# Changes to a nanobody directed at BamE

The target is the outer membrane protein assembly factor BamE from Cytophagales.

Target sequence: MKIIKNSFWVVALFLSLIGCTSAPDRIGDLDLKKWRSDRGGCEGIRKNQLADFKKIESQLLNKHIDEVGQLLGRPDIHQLGGRDQKFYVYFFEKGTHCTDITKKSEGQKVILRFNAIGYLAEVTHQTKPL

Starting nanobody, numbered sequentially along its chain: QVQLQESGGGLVQPGGSLRLSCAASGRTSSNYTMGWFRQAPGKGREFVASISWFFDSEDYTDSVKGRFTISRDNAKNTMYLQMNNLKPEDTATYYCARSLHGFLTDKEEDYDHWGQGTQVTVSS

A model of the two together, with the target as the first chain:
């Protein structure tokens, strides 16, 4: 019991040190600290960042999913697709997803498709409901 | 491995209704979108409606909004298209399709599994 608890504390401490590595504050005109602080677009910050995001989104192509996650933070939705693809969703606008992620939301969003080996292959903007 | 089978097409007068079904067989996850496309003679295949299997959200092409309703039955692994107030312009072969992902899409190239089609004819 004590050994398991000690191992847990060591693992937690190691993860905390990893979490202290600095992520970039900016890419182009896009303020990544503000971006990451607005999970789901629910605080209204990401809504004002749409134009800046579009200016830099081509720089995200061919980046590994781990690097994209370091830049943009945790996705609002993470989905596994066919052929070992992965999808990250980031909302720009608040919507019903802010109170219940299972609700259909028409808010402006971007969908990032990562290919089977984990590299960003496609960026899609849409307002279609999730 | 996935097979799609449409049914419910037919001949109907303008203003009438039809209900199309698309039964899916084979192993599936809930991370896909299903859609209806249609092709009139001499025209390309066009998007009609789609439904996300996981999110249960729907999208429609403008010309069918308010008249067509897409739905699903998870227990039967079946998608439906309720078509009301049918018009001669709705005459086409209707295809069901399944995408590689669970997000709504009207892009034909996102769909990798297709049924054989069912004919809908709206004629007086």
């Amino acid at each position: 019991m004590k050994i398991i608890k000690n191992s847990f504390w060591v693992v937690a401490l190691f993860l905390s040190l990893i979490g202290c590595t600095s992520a970039p504050d900016r890419i182009g005109d896009l303020d990544l600290k503000k971006w990451r602080s607005d999970r789901g677009g629910c605080e209204g910050i990401r809504k004002n960042q749409l134009a800046d995001f579009k200016k830099i989104e081509s720089q995200l192509l061919n980046k590994h999913i781990d690097e994209v996650g370091q830049l943009l933070g945790r996705p609002d939705i993470h989905q596994l697709g066919g052929r070992d693809q992965k999808f990250y969703v980031y909302f720009f606008e608040k919507g019903t997803h802010c109170t219940d992620i299972t609700k259909k939301s028409e808010g402006q969003k971007v969908i990032l498709r990562f290919n089977a080996i984990g590299y960003l292959a496609e960026v899609t903007h849409q307002t279609k409901p999730l | 491995q996935v097979q799609l089978q449409e049914s419910g097409g037919g001949l109907v007068q303008p203003g009438g209704s039809l209900r199309l079904s698309c039964a899916a067989s084979g192993r599936t996850s809930s991370n896909y979108t299903m859609g209806w496309f249609r092709q009139a003679p001499g025209k390309g295949r066009e998007f009609v409606a789609s439904i996300s299997w996981f999110f249960d959200s729907e999208d429609y092409t403008d010309s069918v909004k308010g008249r067509f309703t897409i739905s699903r039955d998870n227990a039967k692994n079946t998608m439906y298209l309720q078509m009301n107030n049918l018009k001669p312009e709705d005459t086409a072969t209707y295809y069901c399709a399944r995408s590689l992902h669970g997000f709504l899409t009207d892009k034909e190239e996102d769909y990798d599994h297709w049924g054989q089609g069912t004919q809908v004819t709206v004629s007086s």

All structures and binding effects here are model predictions, and experiments might show otherwise.

## L to G at position 100, H to G at 101, L to F at 104

In the starting binder, the initial reference, these CDR3 residues all touch BamE: L100 meets G82 and R83, H101 meets F87, and L104 meets K128 and P129. In simulations, the variant binds far less favorably than the reference. No reliable pose emerges, perhaps because the glycines loosen the loop.

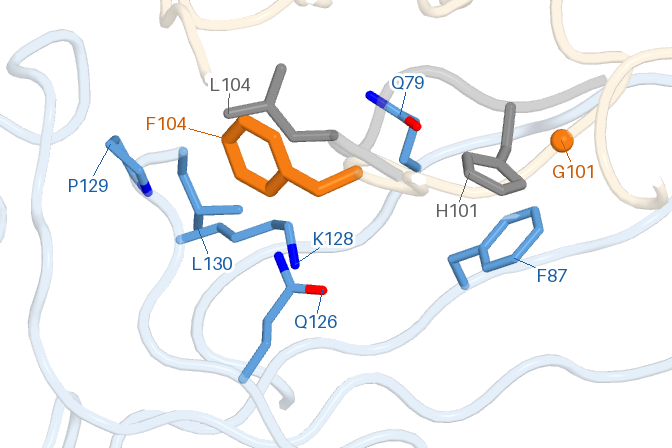
The changes to F104 and G101 on the earlier pose, with old side chains gray, new ones orange, and target residues including F87 and K128 blue. Here and below, any dashes link polar atoms that lie close in one sampled model; the text follows the consensus of the predictions, so the two can differ.

## S to K at position 57, E to Q at 58, G to P at 102

Binder S57 touches target K104, P129 and L130, E58 pairs with K104, and G102 makes a backbone hydrogen bond to Q79. For these changes, predicted binding is far lower. The pose is uncertain; lost charge pairing or proline's constrained backbone could contribute.

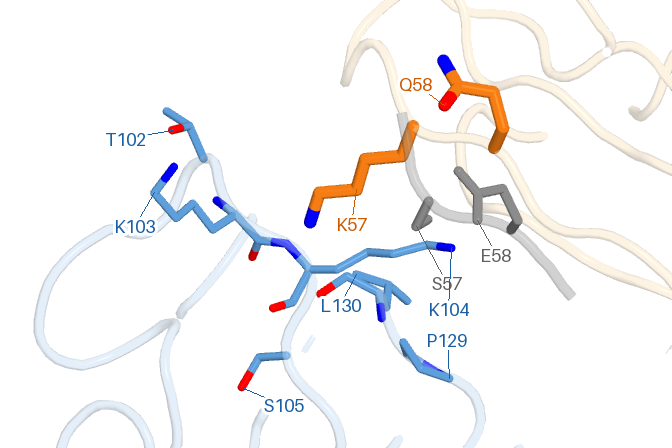
The changes to K57 and Q58 near target K104, P129 and L130.

## N to R at position 31, S to L at 57, G to F at 102

Binder N31, in CDR1, touches target Q79 and hydrogen-bonds to the L80 backbone, while S57 and G102 bond to L130 and Q79. In silico, these changes should sharply lower affinity. The binder finds no convincing placement, possibly because the larger side chains crowd the interface.

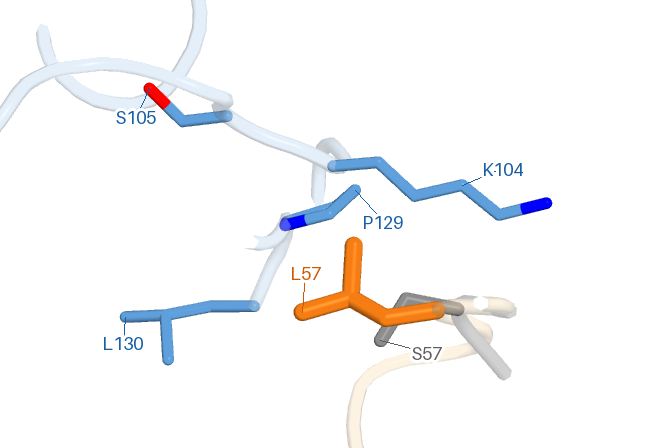
The change to L57 on the earlier pose, near target K104 and L130.

## F to I at position 54

Binder F54, in CDR2, has no stable target contact. After this change, the binder is predicted to hold on more loosely than the reference. Its pose is unresolved, and the contacts do not explain the loss.

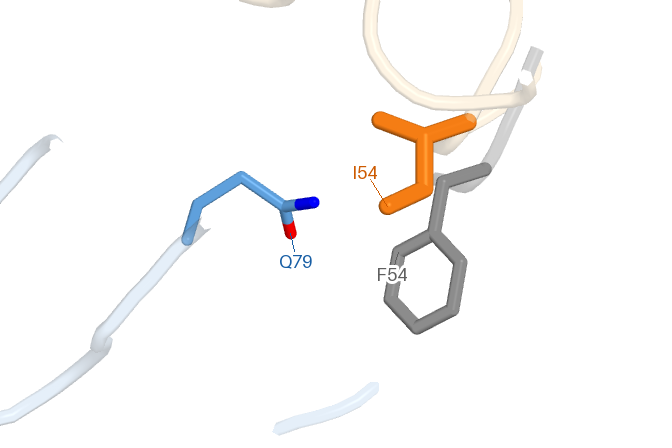
The change to I54 near target Q79.

## D to Y at position 106

Binder D106, in CDR3, forms a salt bridge with target K128. The tyrosine design falls far short of the reference in modelled binding. It lacks a dependable pose, plausibly because a neutral ring cannot balance the lysine's charge.

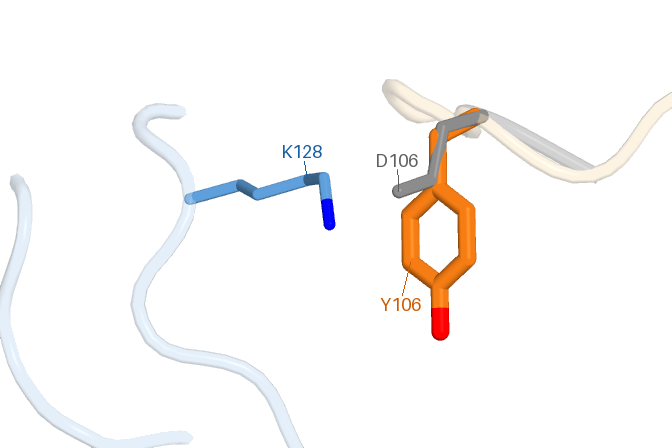
The change to Y106 on the earlier pose, beside target K128.

## F to V at position 55, H to K at 101, L to V at 104

Binder F55 rests against target I77 and L130, H101 against F87, and L104 against K128 and P129. The simulated variant binds far less favorably than the reference. No clear pose results; the shorter valines may leave gaps.

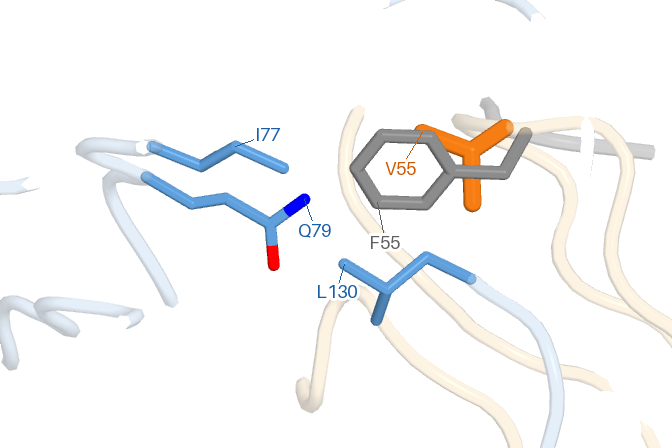
The change to V55 on the earlier pose, near target I77 and L130.

## N to F at position 31, F to Y at 103, L to Y at 104

Binder F103 sits among target Q79, F87, V89, I111 and L130, while N31 meets Q79 and L80, and L104 meets K128 and P129. For this design, computed binding is much lower. Placement is uncertain, and added bulk or a buried hydroxyl might be responsible.

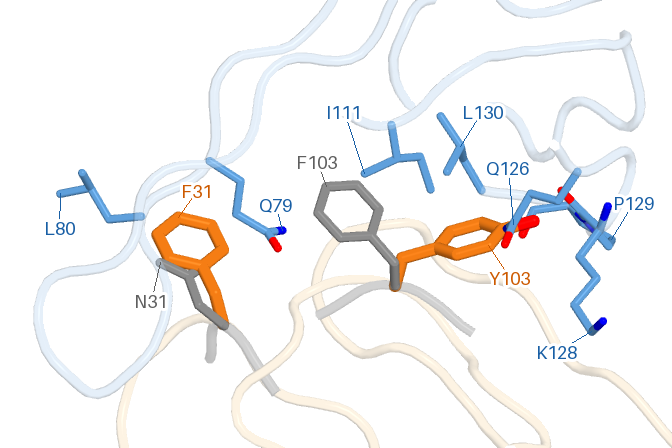
The changes to Y103 and F31 on the earlier pose, near target Q79, I111 and L130.

## F to V at position 55, G to R at 102

Binder F55 contacts target I77 and L130, and the G102 backbone bonds to Q79. In silico, this pair should greatly reduce affinity. There is no trustworthy pose; as with proline and phenylalanine, position 102 may not accommodate arginine.

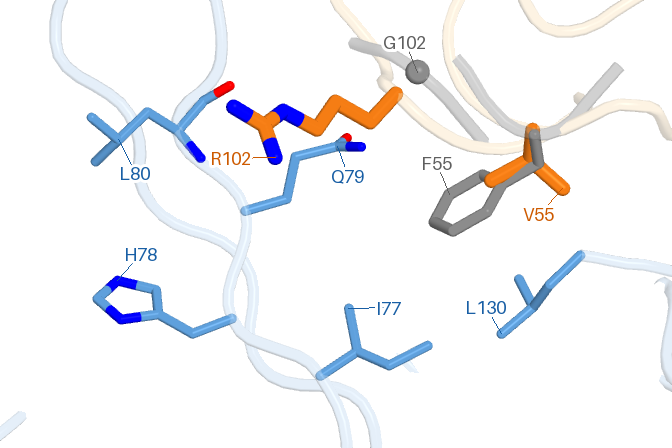
The changes to V55 and R102 on the earlier pose, near target I77, Q79 and L130.

## S to T at position 57

Binder S57, in CDR2, lies against target K104 and P129 and hydrogen-bonds to the L130 backbone. After this change, the binder is expected to hold on more tightly, and it becomes the reference.

T57 adds packing against target L130 and bonds to the P129 backbone instead. Its extra methyl probably improves the fit while preserving a hydroxyl. Elsewhere, binder D59 stops packing against target K128, and binder K107 loses its salt bridge to E122.

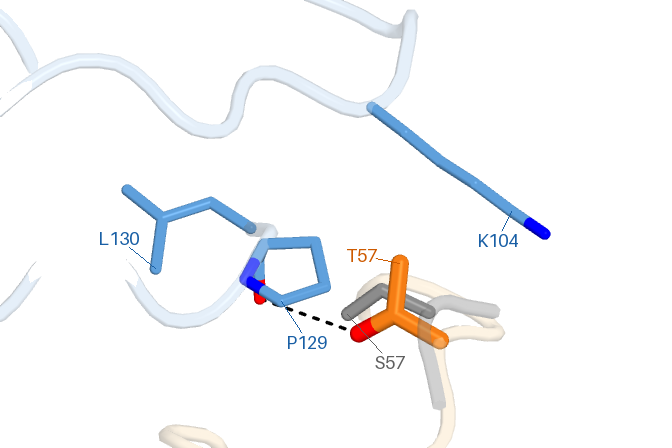
The change to T57 among target K104, P129 and L130.

## F to W at position 54, F to S at 55

Binder F54 only grazes target Q79, while F55 contacts I77 and L130. The design carrying both changes outperforms the reference in predicted binding and replaces it.

W54 now covers target I77 and L130, and S55 touches L130, suggesting that the indole takes over its neighbor's hydrophobic role. Binder K107 regains its bridge to target E122, while T57 loses its packing against L130.

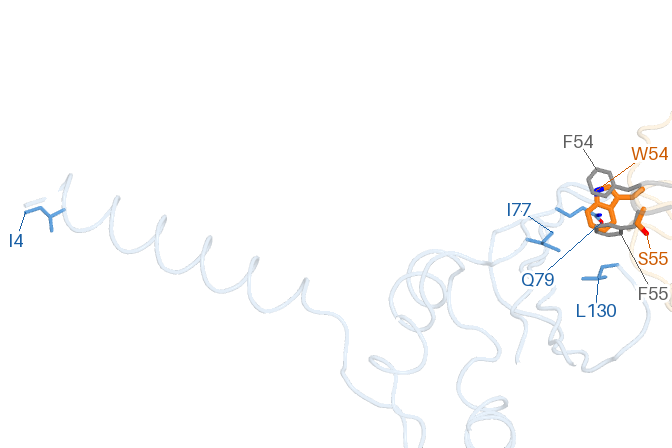
The changes to W54 and S55 near target I77, Q79 and L130.

## H to R at position 101, L to F at 104, D to L at 110

Binder H101 touches target F87, L104 touches K128 and P129, and D110 lies near the similarly charged E122. In simulations, this variant binds far less favorably than the reference. No firm pose appears; poorer fit at 101 or 104 may outweigh any relief of repulsion.

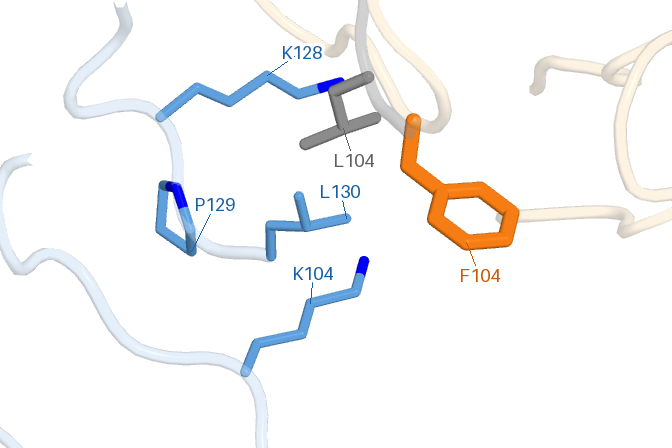
The change to F104 near target K128 and P129.

## W to I at position 54, S to F at 55, T to V at 105

Binder W54 contacts target I77 and L130, S55 contacts L130, and T105 brushes K128. For these changes, predicted binding is higher, making this design the reference.

The pose shifts. Binder I54 meets target Q79, G81 and F87, and F55 meets Q79, F87, V89 and L130; their backbones bond to Q79 and K104, respectively. V105 still only brushes K128. Binder F103 gains target E122 and T124, and D59 gains P129, while N31 releases Q79 and L80, and L100 loses its bond to G82.

Hydrophobic packing around target F87 may explain the gain. However, I54 alongside F55 fared worse in the starting binder, so any benefit seems to depend on T57, V105 or both.

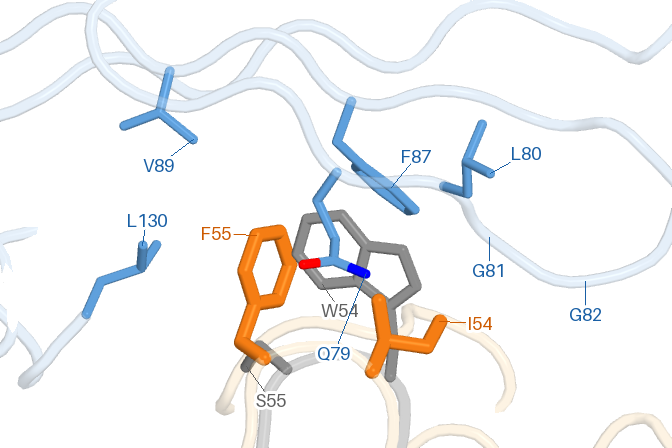
The changes to I54 and F55 near target Q79, F87 and V89, with the old binder laid onto the new pose.

## L to I at position 104, D to S at 106

Binder L104 lies against target K128 and P129 and bonds through its backbone to Q126; D106 pairs with K128. In silico, these changes should substantially weaken affinity. The pose is unreliable, and, as with tyrosine at 106, the missing negative charge is a likely contributor.

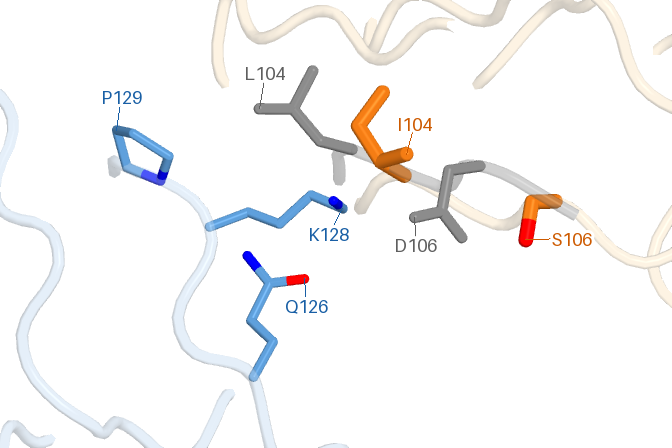
The changes to I104 and S106 near target Q126, K128 and P129.

## T to A at position 57, F to E at 103

Binder T57 contacts target K104 and P129, while F103 contacts F87, I111, E122 and T124. After these changes, the modelled binder holds on far more loosely than the reference. It has no settled pose. Alanine removes a hydrogen-bonding hydroxyl, and glutamate probably suits neither the hydrophobic patch nor target E122.

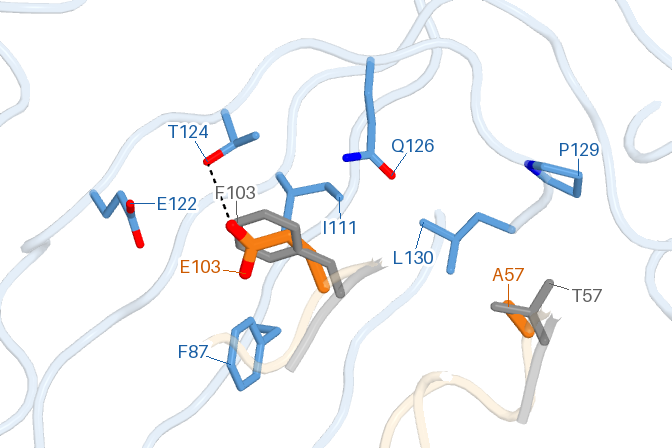
The changes to A57 and E103 with target F87, I111, E122 and P129.

## Y to V at position 32, T to G at 57

Binder Y32, in CDR1, and T57 hydrogen-bond to the target backbone at G82 and P129, respectively. This design greatly underperforms the reference in computed binding. Its placement is unclear, possibly because both hydroxyls and their accompanying packing disappear.

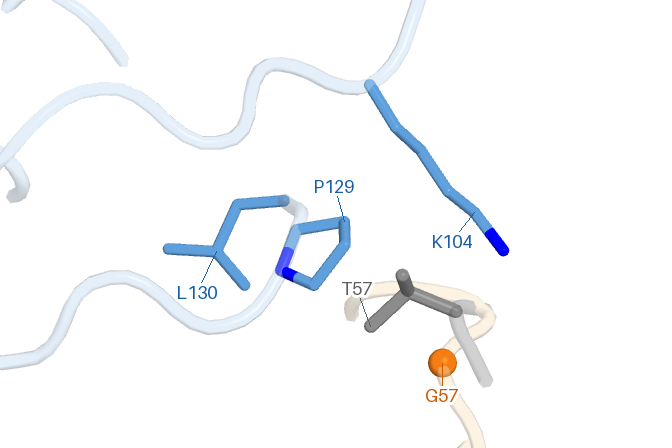
The change to G57 near target K104, P129 and L130.

## F to Y at position 55

Binder F55 nestles among target Q79, F87, V89 and L130. In simulations, the tyrosine variant binds far less favorably than the reference. No credible pose remains, suggesting that this largely nonpolar site lacks room or a partner for the hydroxyl.

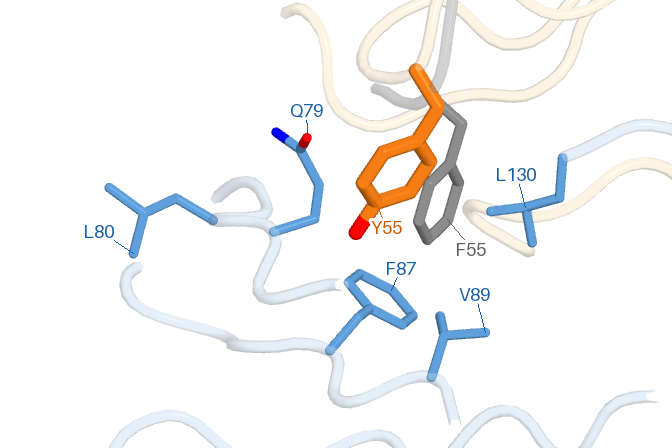
The change to Y55 on the earlier pose, near target F87, V89 and L130.

## F to L at position 103

Binder F103 rests against target F87, I111, E122 and T124. For this change, predicted binding is lower. L103 retains only I111 and T124, while binder F55 loses target V89 and D56 loses its backbone bond to K104. Leucine appears too small to replace the ring.

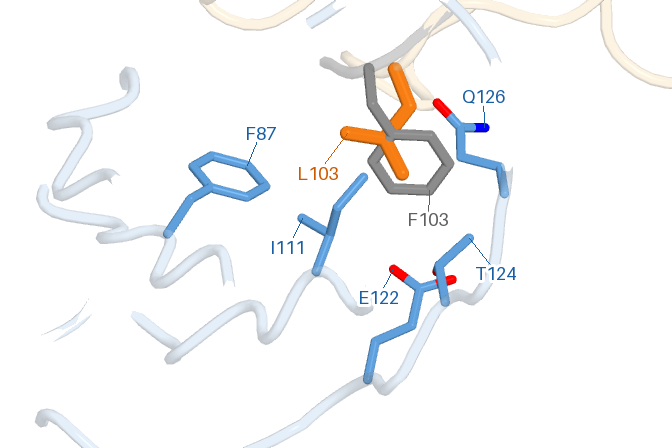
The change to L103 among target F87, I111, E122 and T124.

## The resulting design and what BamE asks of a binder

The best design carries F to I at position 54, S to T at 57 and T to V at 105. It is predicted to bind far better than the start, with a confidently modelled interface.

Final sequence: QVQLQESGGGLVQPGGSLRLSCAASGRTSSNYTMGWFRQAPGKGREFVASISWIFDTEDYTDSVKGRFTISRDNAKNTMYLQMNNLKPEDTATYYCARSLHGFLVDKEEDYDHWGQGTQVTVSS

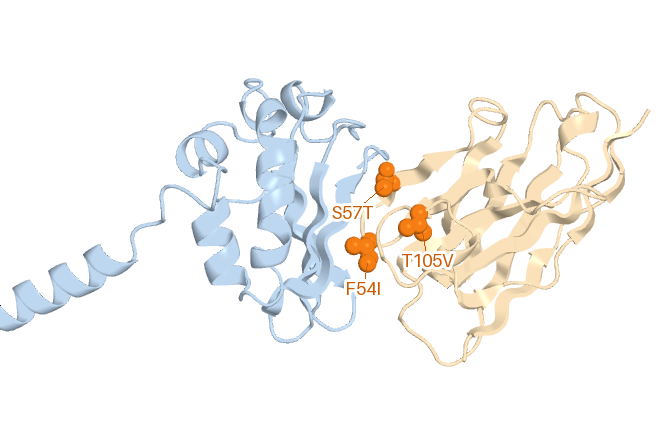
The final complex, with the target pale blue, the binder pale orange, and side chains that differ from the start as orange spheres.

The predictions favor hydrophobic coverage around target F87, V89 and I111, supplied in the final pose by binder I54, F55 and F103. Positions 54 and 55 are best chosen together, since their preferences depend on context. Around this core, the favored binder has a small hydroxyl-bearing threonine at 57 for target P129 and an acidic residue at 106 for K128. It also retains D59 and L104 against target K128 and P129, and Y32 against G82, although no design isolates their contributions.

The predictions disfavor tyrosine at binder positions 55 and 106, and leucine at 103. Replacing binder H101, G102 or L104, or placing a charge at 103, also looks unfavorable, but that evidence comes only from combined changes.